# Side-chain substitutions in a nanobody against a DUF2141 protein

The target is a DUF2141 domain-containing protein from Spirosomataceae, or possibly one domain of it: MSIFLAALLALPRPAPNPPNKATLTVEIRNIRDNEGRIQLGLFKPSAGFPDKAKPFDTRMIAATKGSVQLVFAVEPGEYALAAYHDINSNGKLDTRLLGIPKEPYGFSNNVRPRMSAPSFADCKVVIGHDNKVIHIQLK

The starting binder is a nanobody (VHH) of 116 residues: EVKLVESGGGLVQPGGSLRLSCAASGSLSSLQAVGWYRQTPGKQRDLVADIYSDGVTQYGDSVKGRFTISRDNTKNTVYLQMNSLKPEDTAVYYCYGFDRDFKEYWGQGTQVTVSS

Predicted complex (target, then binder):
């Protein structure tokens, strides 16, 4: 029988992470409908996190009721994540008259802000050399 | 402004292969991700595959191991190699991308039909 296994091992594959990067898998949970997009920002340490800092990297995917997964390749370090369900930018309803925020959101470590945005330190995730999976629950 | 144009769709037998191309009119480097969604009649568009600017790829569960996405920045084009095609892969395939500001770009779609 031929050596097709050796030939299969020679086939191109998607590039693995560079030697100094790990895979960070983020599962975004509690997505309540299929409309809009899930936006995810990955941040390096910043006093401006989350709303006054630019994300180091981003992901976006169509919303699917339940959960979605998004993946980053990152160097070892400290990071924080913020996720938003941008349901739509057209035909807005101003729900602030009802005292309720309009868009679902979540942060790494599932920090629930009370009076102000959470700090980077509250949301900090440490990435070493091993791959990591985290979960962010949308409110 | 970036415009995405798909090509390479068609009719293929089960077990066959196709390669889709998505050519960008603007620079691919302005996009955070480029990839494909597919849609069958009466269903929502489902992620097939995408490739991010950092080289990370993502695949829908039903296509893992059979489809490969790649980027050629010199040709400003993203490719989807589809192997071991099945009848359930029949759909309209849309090239899709988004930029740093989360602005989305969609191609017009190309039909892929897997049938005896």
């Amino acid at each position: 029988m031929s050596i097709f296994l050796a030939a299969l091992l020679a086939l191109p594959r998607p590039a693995p992470n560079p030697p100094n990067k790990a895979t960070l898998t983020v599962e975004i949970r509690n997505i309540r409908d299929n409309e809009g997009r899930i936006q995810l920002g990955l941040f390096k340490p910043s006093a401006g996190f989350p709303d006054k800092a630019k994300p180091f990297d981003t992901r976006m995917i169509a919303a699917t009721k339940g959960s979605v997964q998004l993946v980053f390749a990152v160097e070892p370090g400290e990071y924080a994540l913020a996720a938003y369900h941008d349901i739509n930018s057209n035909g807005k309803l101003d729900t602030r008259l009802l005292g309720i925020p309009k868009e679902p959101y979540g942060f790494s470590n599932n920090v629930r802000p009370r009076m102000s945005a959470p700090s980077f330190a509250d949301c900090k995730v440490v990435i070493g050399h091993d791959n990591k999976v985290i979960h962010i629950q949308l409110k | 402004e970036v415009k995405l144009v798909e090509s390479g769709g068609g009719l293929v037998q089960p077990g066959g292969s196709l390669r889709l191309s998505c050519a960008a009119s603007g620079s691919l480097s302005s996009l955070q991700a480029v990839g494909w969604y597919r849609q069958t009649p009466g269903k929502q568009r489902d992620l097939v595959a995408d490739i991010y600017s950092d080289g990370v790829t993502q695949y829908g569960d039903s296509v893992k191991g059979r489809f490969t996405i790649s980027r050629d920045n010199t040709k400003n084009t993203v490719y989807l190699q589809m192997n071991s095609l099945k009848p359930e892969d029949t759909a309209v395939y849309y090239c899709y991308g988004f930029d740093r500001d989360f602005k989305e770009y969609w191609g017009q779609g190309t039909q892929v039909t897997v049938s005896s």

Residues are numbered sequentially along each chain, rather than by an antibody convention. The site consists mainly of strands, comprising target residues R37, Q39, L40, F56–I61 and L70–A73, with K21, K54 and P55 in loops. It mixes charged side chains with nonpolar surface, and the nanobody meets it with all three complementarity-determining regions (CDRs) and part of its framework. All structures and binding effects described here are computed and would need confirmation by experiment.

## 1. D54→E

In this model, D54→E appears to leave the binder no better or worse at binding the target. In CDR2, D54 forms a salt bridge with target R59 while lying near the like charge of target D57. Glutamate keeps both relationships, suggesting that the site tolerates a longer acid. Binder R100 also gains a hydrogen bond to the backbone of target F56, but the starting design remains the running best.

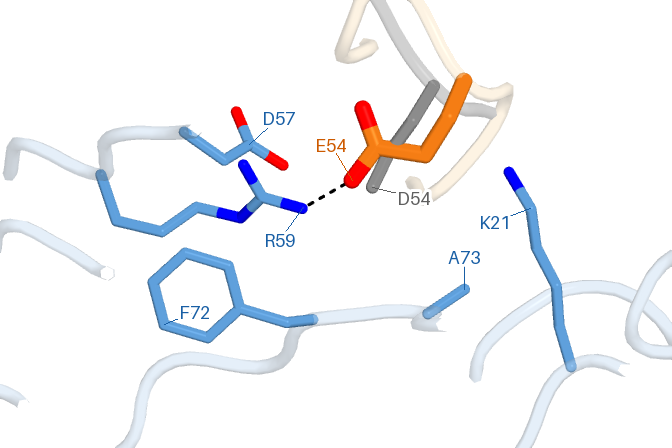
D54→E near target D57, R59 and A73, with the old side chain in gray, the new one in orange and target residues in blue. Throughout, dashed lines are the polar contacts of just the one model drawn; the text follows the consensus of the predictions, so the two can differ.

## 2. D54→H

Against the target, the D54→H variant is predicted to perform far worse than the running best. Histidine is bulkier and largely neutral, so it is unlikely to replace the salt bridge to target R59. The model cannot place this variant reliably, which leaves that explanation an inference from chemistry. D54 stays.

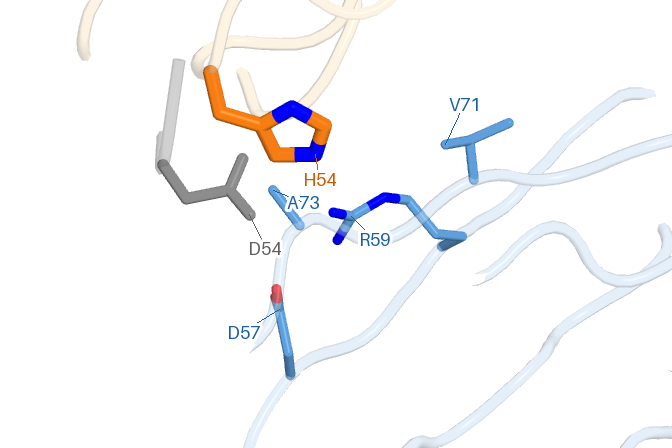
D54→H with target D57, R59, V71 and A73.

## 3. Q32→N

The model suggests that Q32→N leaves affinity for the target higher than before. Q32, in CDR1, hydrogen-bonds to target T58. Asparagine keeps that bond and adds bonds to target D57 and the T58 backbone, so the shorter amide seems better positioned for this polar stretch. Elsewhere, binder F102 gains contact with target L93, and binder Y52 loses its hydrogen bond to the backbone of target M60. This variant becomes the running best.

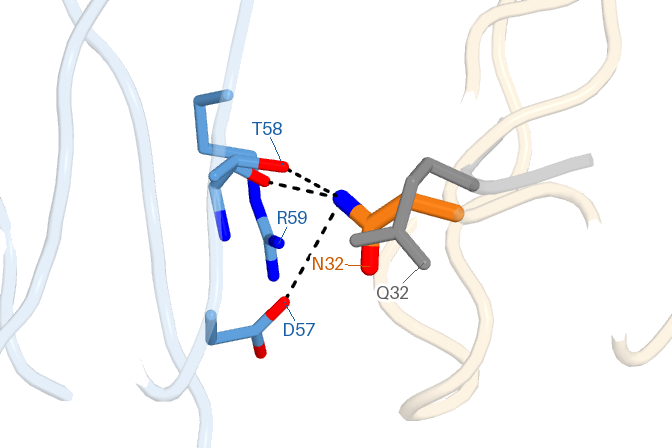
Q32→N with target D57, T58 and R59.

## 4. D101→F

Engineered into the running best, D101→F is expected to preserve binding to the target. This CDR3 position exchanges a salt bridge with target K54 for packing against K54 and P55. Binder R100 also settles against P55, while binder F102 loses target L93. The gains and losses may roughly cancel, and D101 is retained.

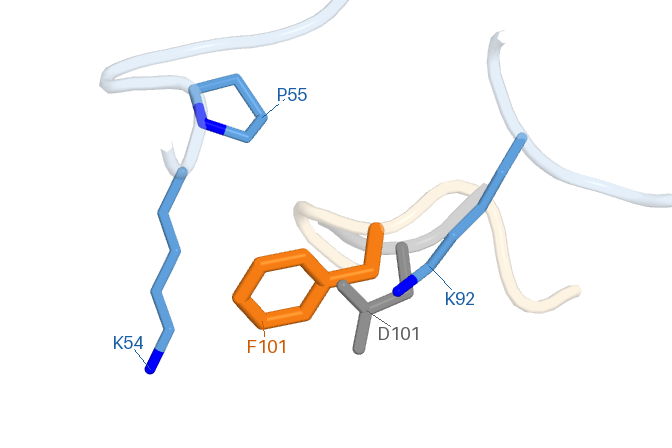
D101→F with target K54, P55 and K92.

## 5. R100→H

Modeling suggests that, upon R100→H, the binder retains its affinity for the target. R100, in CDR3, only grazes target P55, F56 and T58, and histidine makes no lasting contact, so little appears to be given up. Among other shifts, binder Y52 regains its bond to the backbone of target M60, and binder D54 loses one to the backbone of target A73. The running best is unchanged.

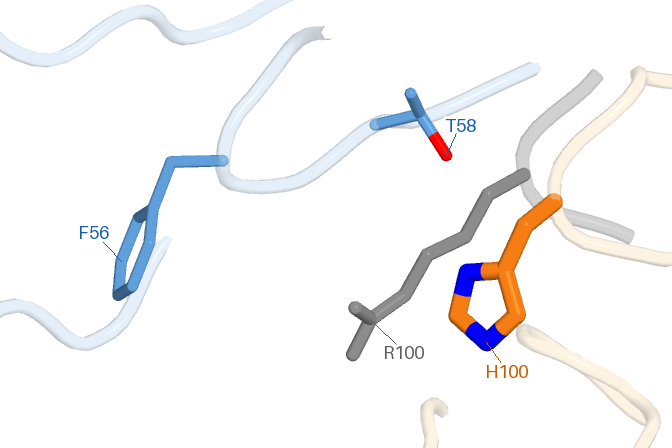
R100→H with target F56 and T58.

## 6. R100→L

In this model, R100→L appears to make the nanobody better at binding the target. Where arginine merely brushes the surface, leucine rests against target D57 and T58, and binder F102 gains contact with target L40. Even polar residues offer carbon atoms for packing, which a compact nonpolar side chain may exploit. L100 joins N32 in the running best.

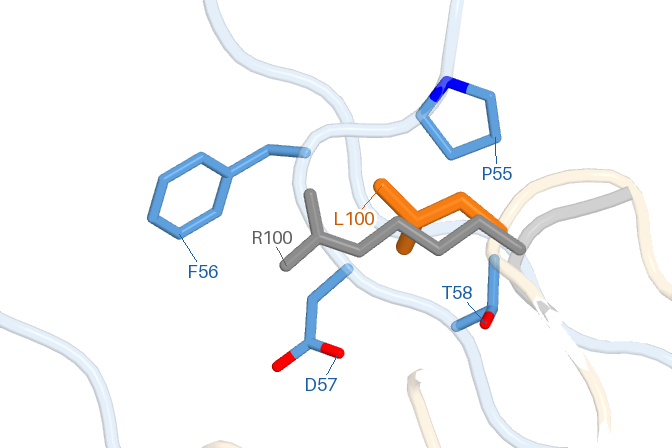
R100→L with target P55, F56, D57 and T58.

## 7. F102→V

The F102→V variant is predicted to perform worse against the target than the running best. From CDR3, F102 covers target Q39, L40, T58 and M60, whereas valine reaches only Q39 and M60. Binder F98 also loses target T58, although binder Y52 recovers its bond to the target M60 backbone. Valine is probably too small to span this patch, and F102 stays.

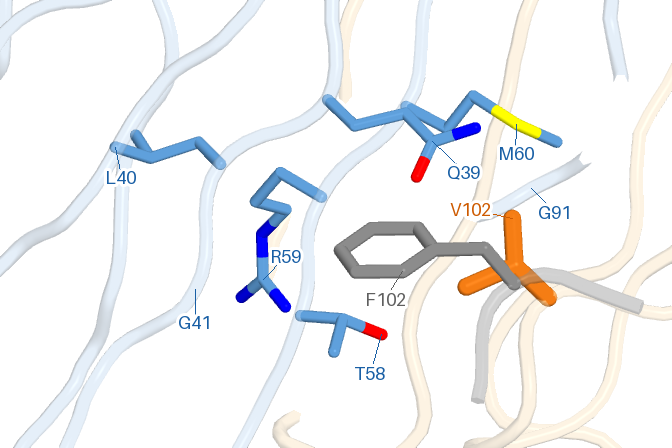
F102→V with target Q39, L40, T58 and M60.

## 8. L100→Q

The model suggests that L100→Q lowers affinity for the target. Leucine's packing against target D57 and T58 disappears, and glutamine finds no stable partner. Binder N32 also loses its bonds to target D57 and the T58 backbone, and binder F102 loses target L40. Leucine may therefore support neighboring contacts as well as its own, and it is kept.

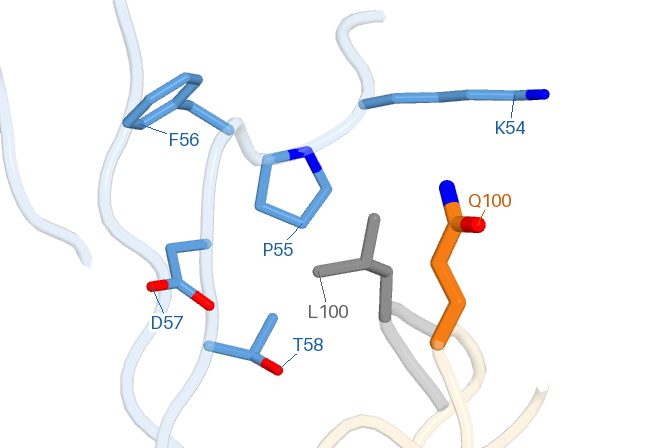
L100→Q with target P55, F56, D57 and T58.

## 9. D54→A

Introduced into the running best, D54→A is predicted to loosen binding greatly. By now D54 packs against target A73 and hydrogen-bonds to its backbone, besides pairing with target R59. Alanine loses all of this and only skims target K21, while binder L47 loses target I61. Taken with the glutamate and histidine variants, this suggests that an acid is worth far more here than any relief from repulsion by target D57. D54 is retained.

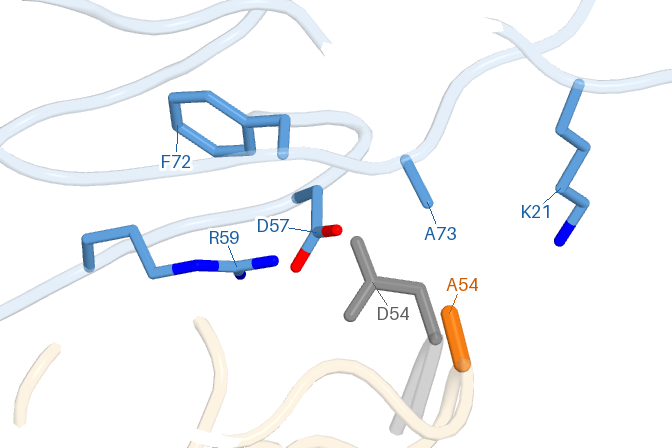
D54→A with target K21, D57, R59 and A73.

## 10. Y52→F

Modeling suggests that the binder keeps its affinity for the target upon Y52→F. Both rings lie against target R59 from CDR2, so the tyrosine hydroxyl appears dispensable in this background. The running best keeps Y52.

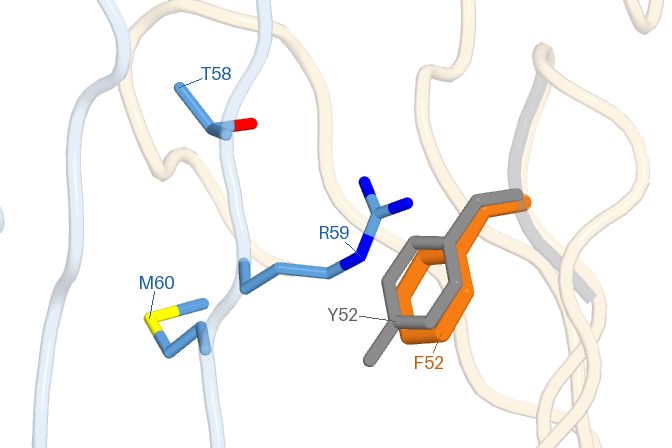
Y52→F with target T58, R59 and M60.

## 11. F98→M

In this model, F98→M appears to leave the binder better at binding the target. F98, in CDR3, packs against target T58, R59 and M60, but methionine touches only M60. Binder L47, L100 and F102 also lose contact with target I61, T58 and L40, respectively. Meanwhile, binder Y52 and Q58 gain hydrogen bonds to the target M60 backbone. A flexible side chain may let CDR2 settle more favorably, though the contacts alone do not clearly explain the gain. M98 is carried forward.

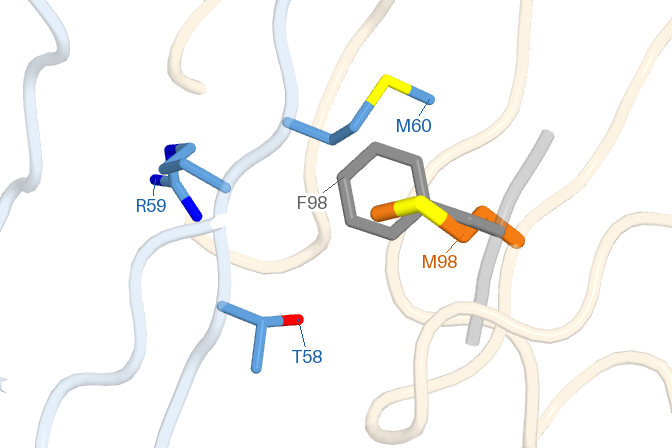
F98→M with target T58, R59 and M60.

## 12. E104→G

Against the target, the E104→G variant is expected to perform worse than the running best. E104, in CDR3, forms a salt bridge with target R37, and glycine has no persistent contact. The lost charge pair is the likeliest cause, although added backbone flexibility could contribute. E104 stays.

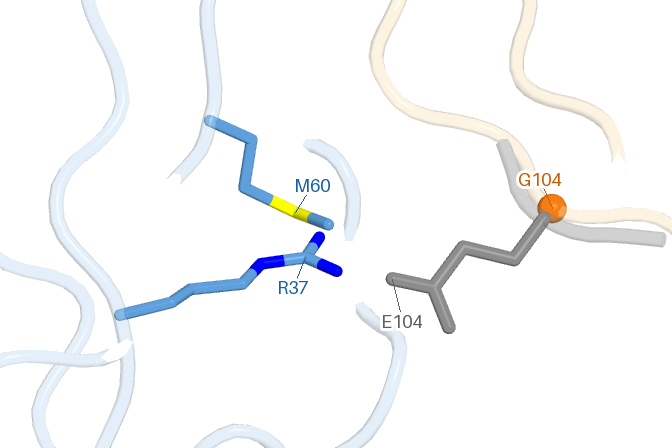
E104→G with target R37 and M60.

## 13. F102→Y

The model suggests that F102→Y leaves affinity lower than before. Tyrosine keeps phenylalanine's contacts with target Q39 and T58 but loses M60. Its hydroxyl gains no hydrogen bond and may displace the ring. Since valine also falls short, the patch seems to prefer a side chain that is both large and nonpolar. F102 is kept.

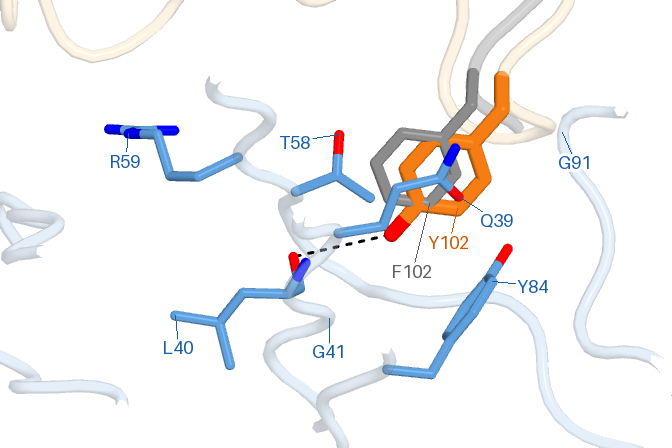
F102→Y with target Q39, L40, T58 and R59.

## 14. Y52→L

Built into the running best, Y52→L is predicted to weaken binding sharply. Y52 packs against target R59 and hydrogen-bonds to the target M60 backbone, whereas the leucine variant has no reliable modeled placement. Given the earlier tolerance of phenylalanine, a flat aromatic face against arginine is plausibly what matters. Y52 remains.

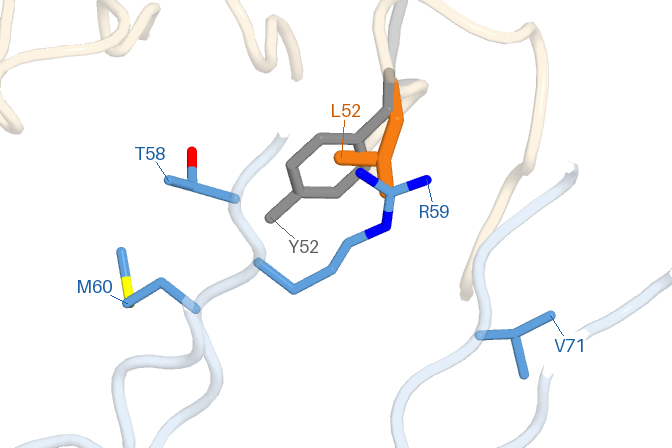
Y52→L, laid onto the earlier design's pose, with target T58, R59, M60 and V71.

## 15. T57→K

Modeling suggests that affinity is unchanged upon T57→K. Neither threonine nor lysine at this CDR2 position contacts the target consistently, which fits the neutral result. The substitution is not adopted.

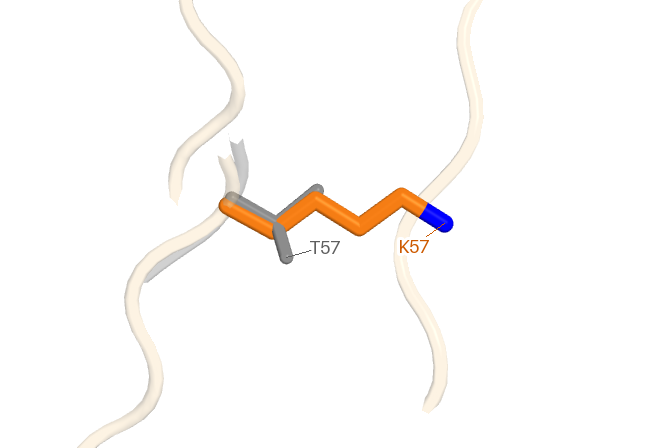
T57→K, with no target residue close enough to be drawn.

## The resulting design

The best design overall carries Q32→N/F98→M/R100→L. It has a confidently modeled interface and is predicted to bind far better than the starting nanobody.

Its sequence is: EVKLVESGGGLVQPGGSLRLSCAASGSLSSLNAVGWYRQTPGKQRDLVADIYSDGVTQYGDSVKGRFTISRDNTKNTVYLQMNSLKPEDTAVYYCYGMDLDFKEYWGQGTQVTVSS

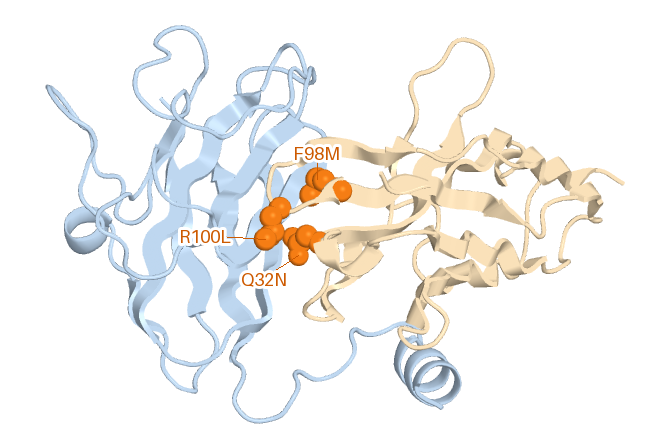
The final complex, with the target in pale blue, the binder in pale orange and side chains that differ from the start as orange spheres.

## What the target favors

The predictions favor above all an acid at binder position 54 and an aromatic ring at 52, both engaging target R59. Aspartate or glutamate serves at 54, and tyrosine or phenylalanine at 52. They also favor an acid at binder position 104 for target R37, and phenylalanine at 102 across target Q39, T58 and M60.

Around this core, the model prefers the short amide of asparagine at binder position 32 for target D57 and T58, leucine at 100 against target D57, and flexible methionine at 98 against target M60. Binder positions 57 and 101 tolerate the single alternative tried at each.

The predictions argue against removing either acid, replacing the ring at 52 with leucine, shrinking or hydroxylating F102, or making position 100 polar.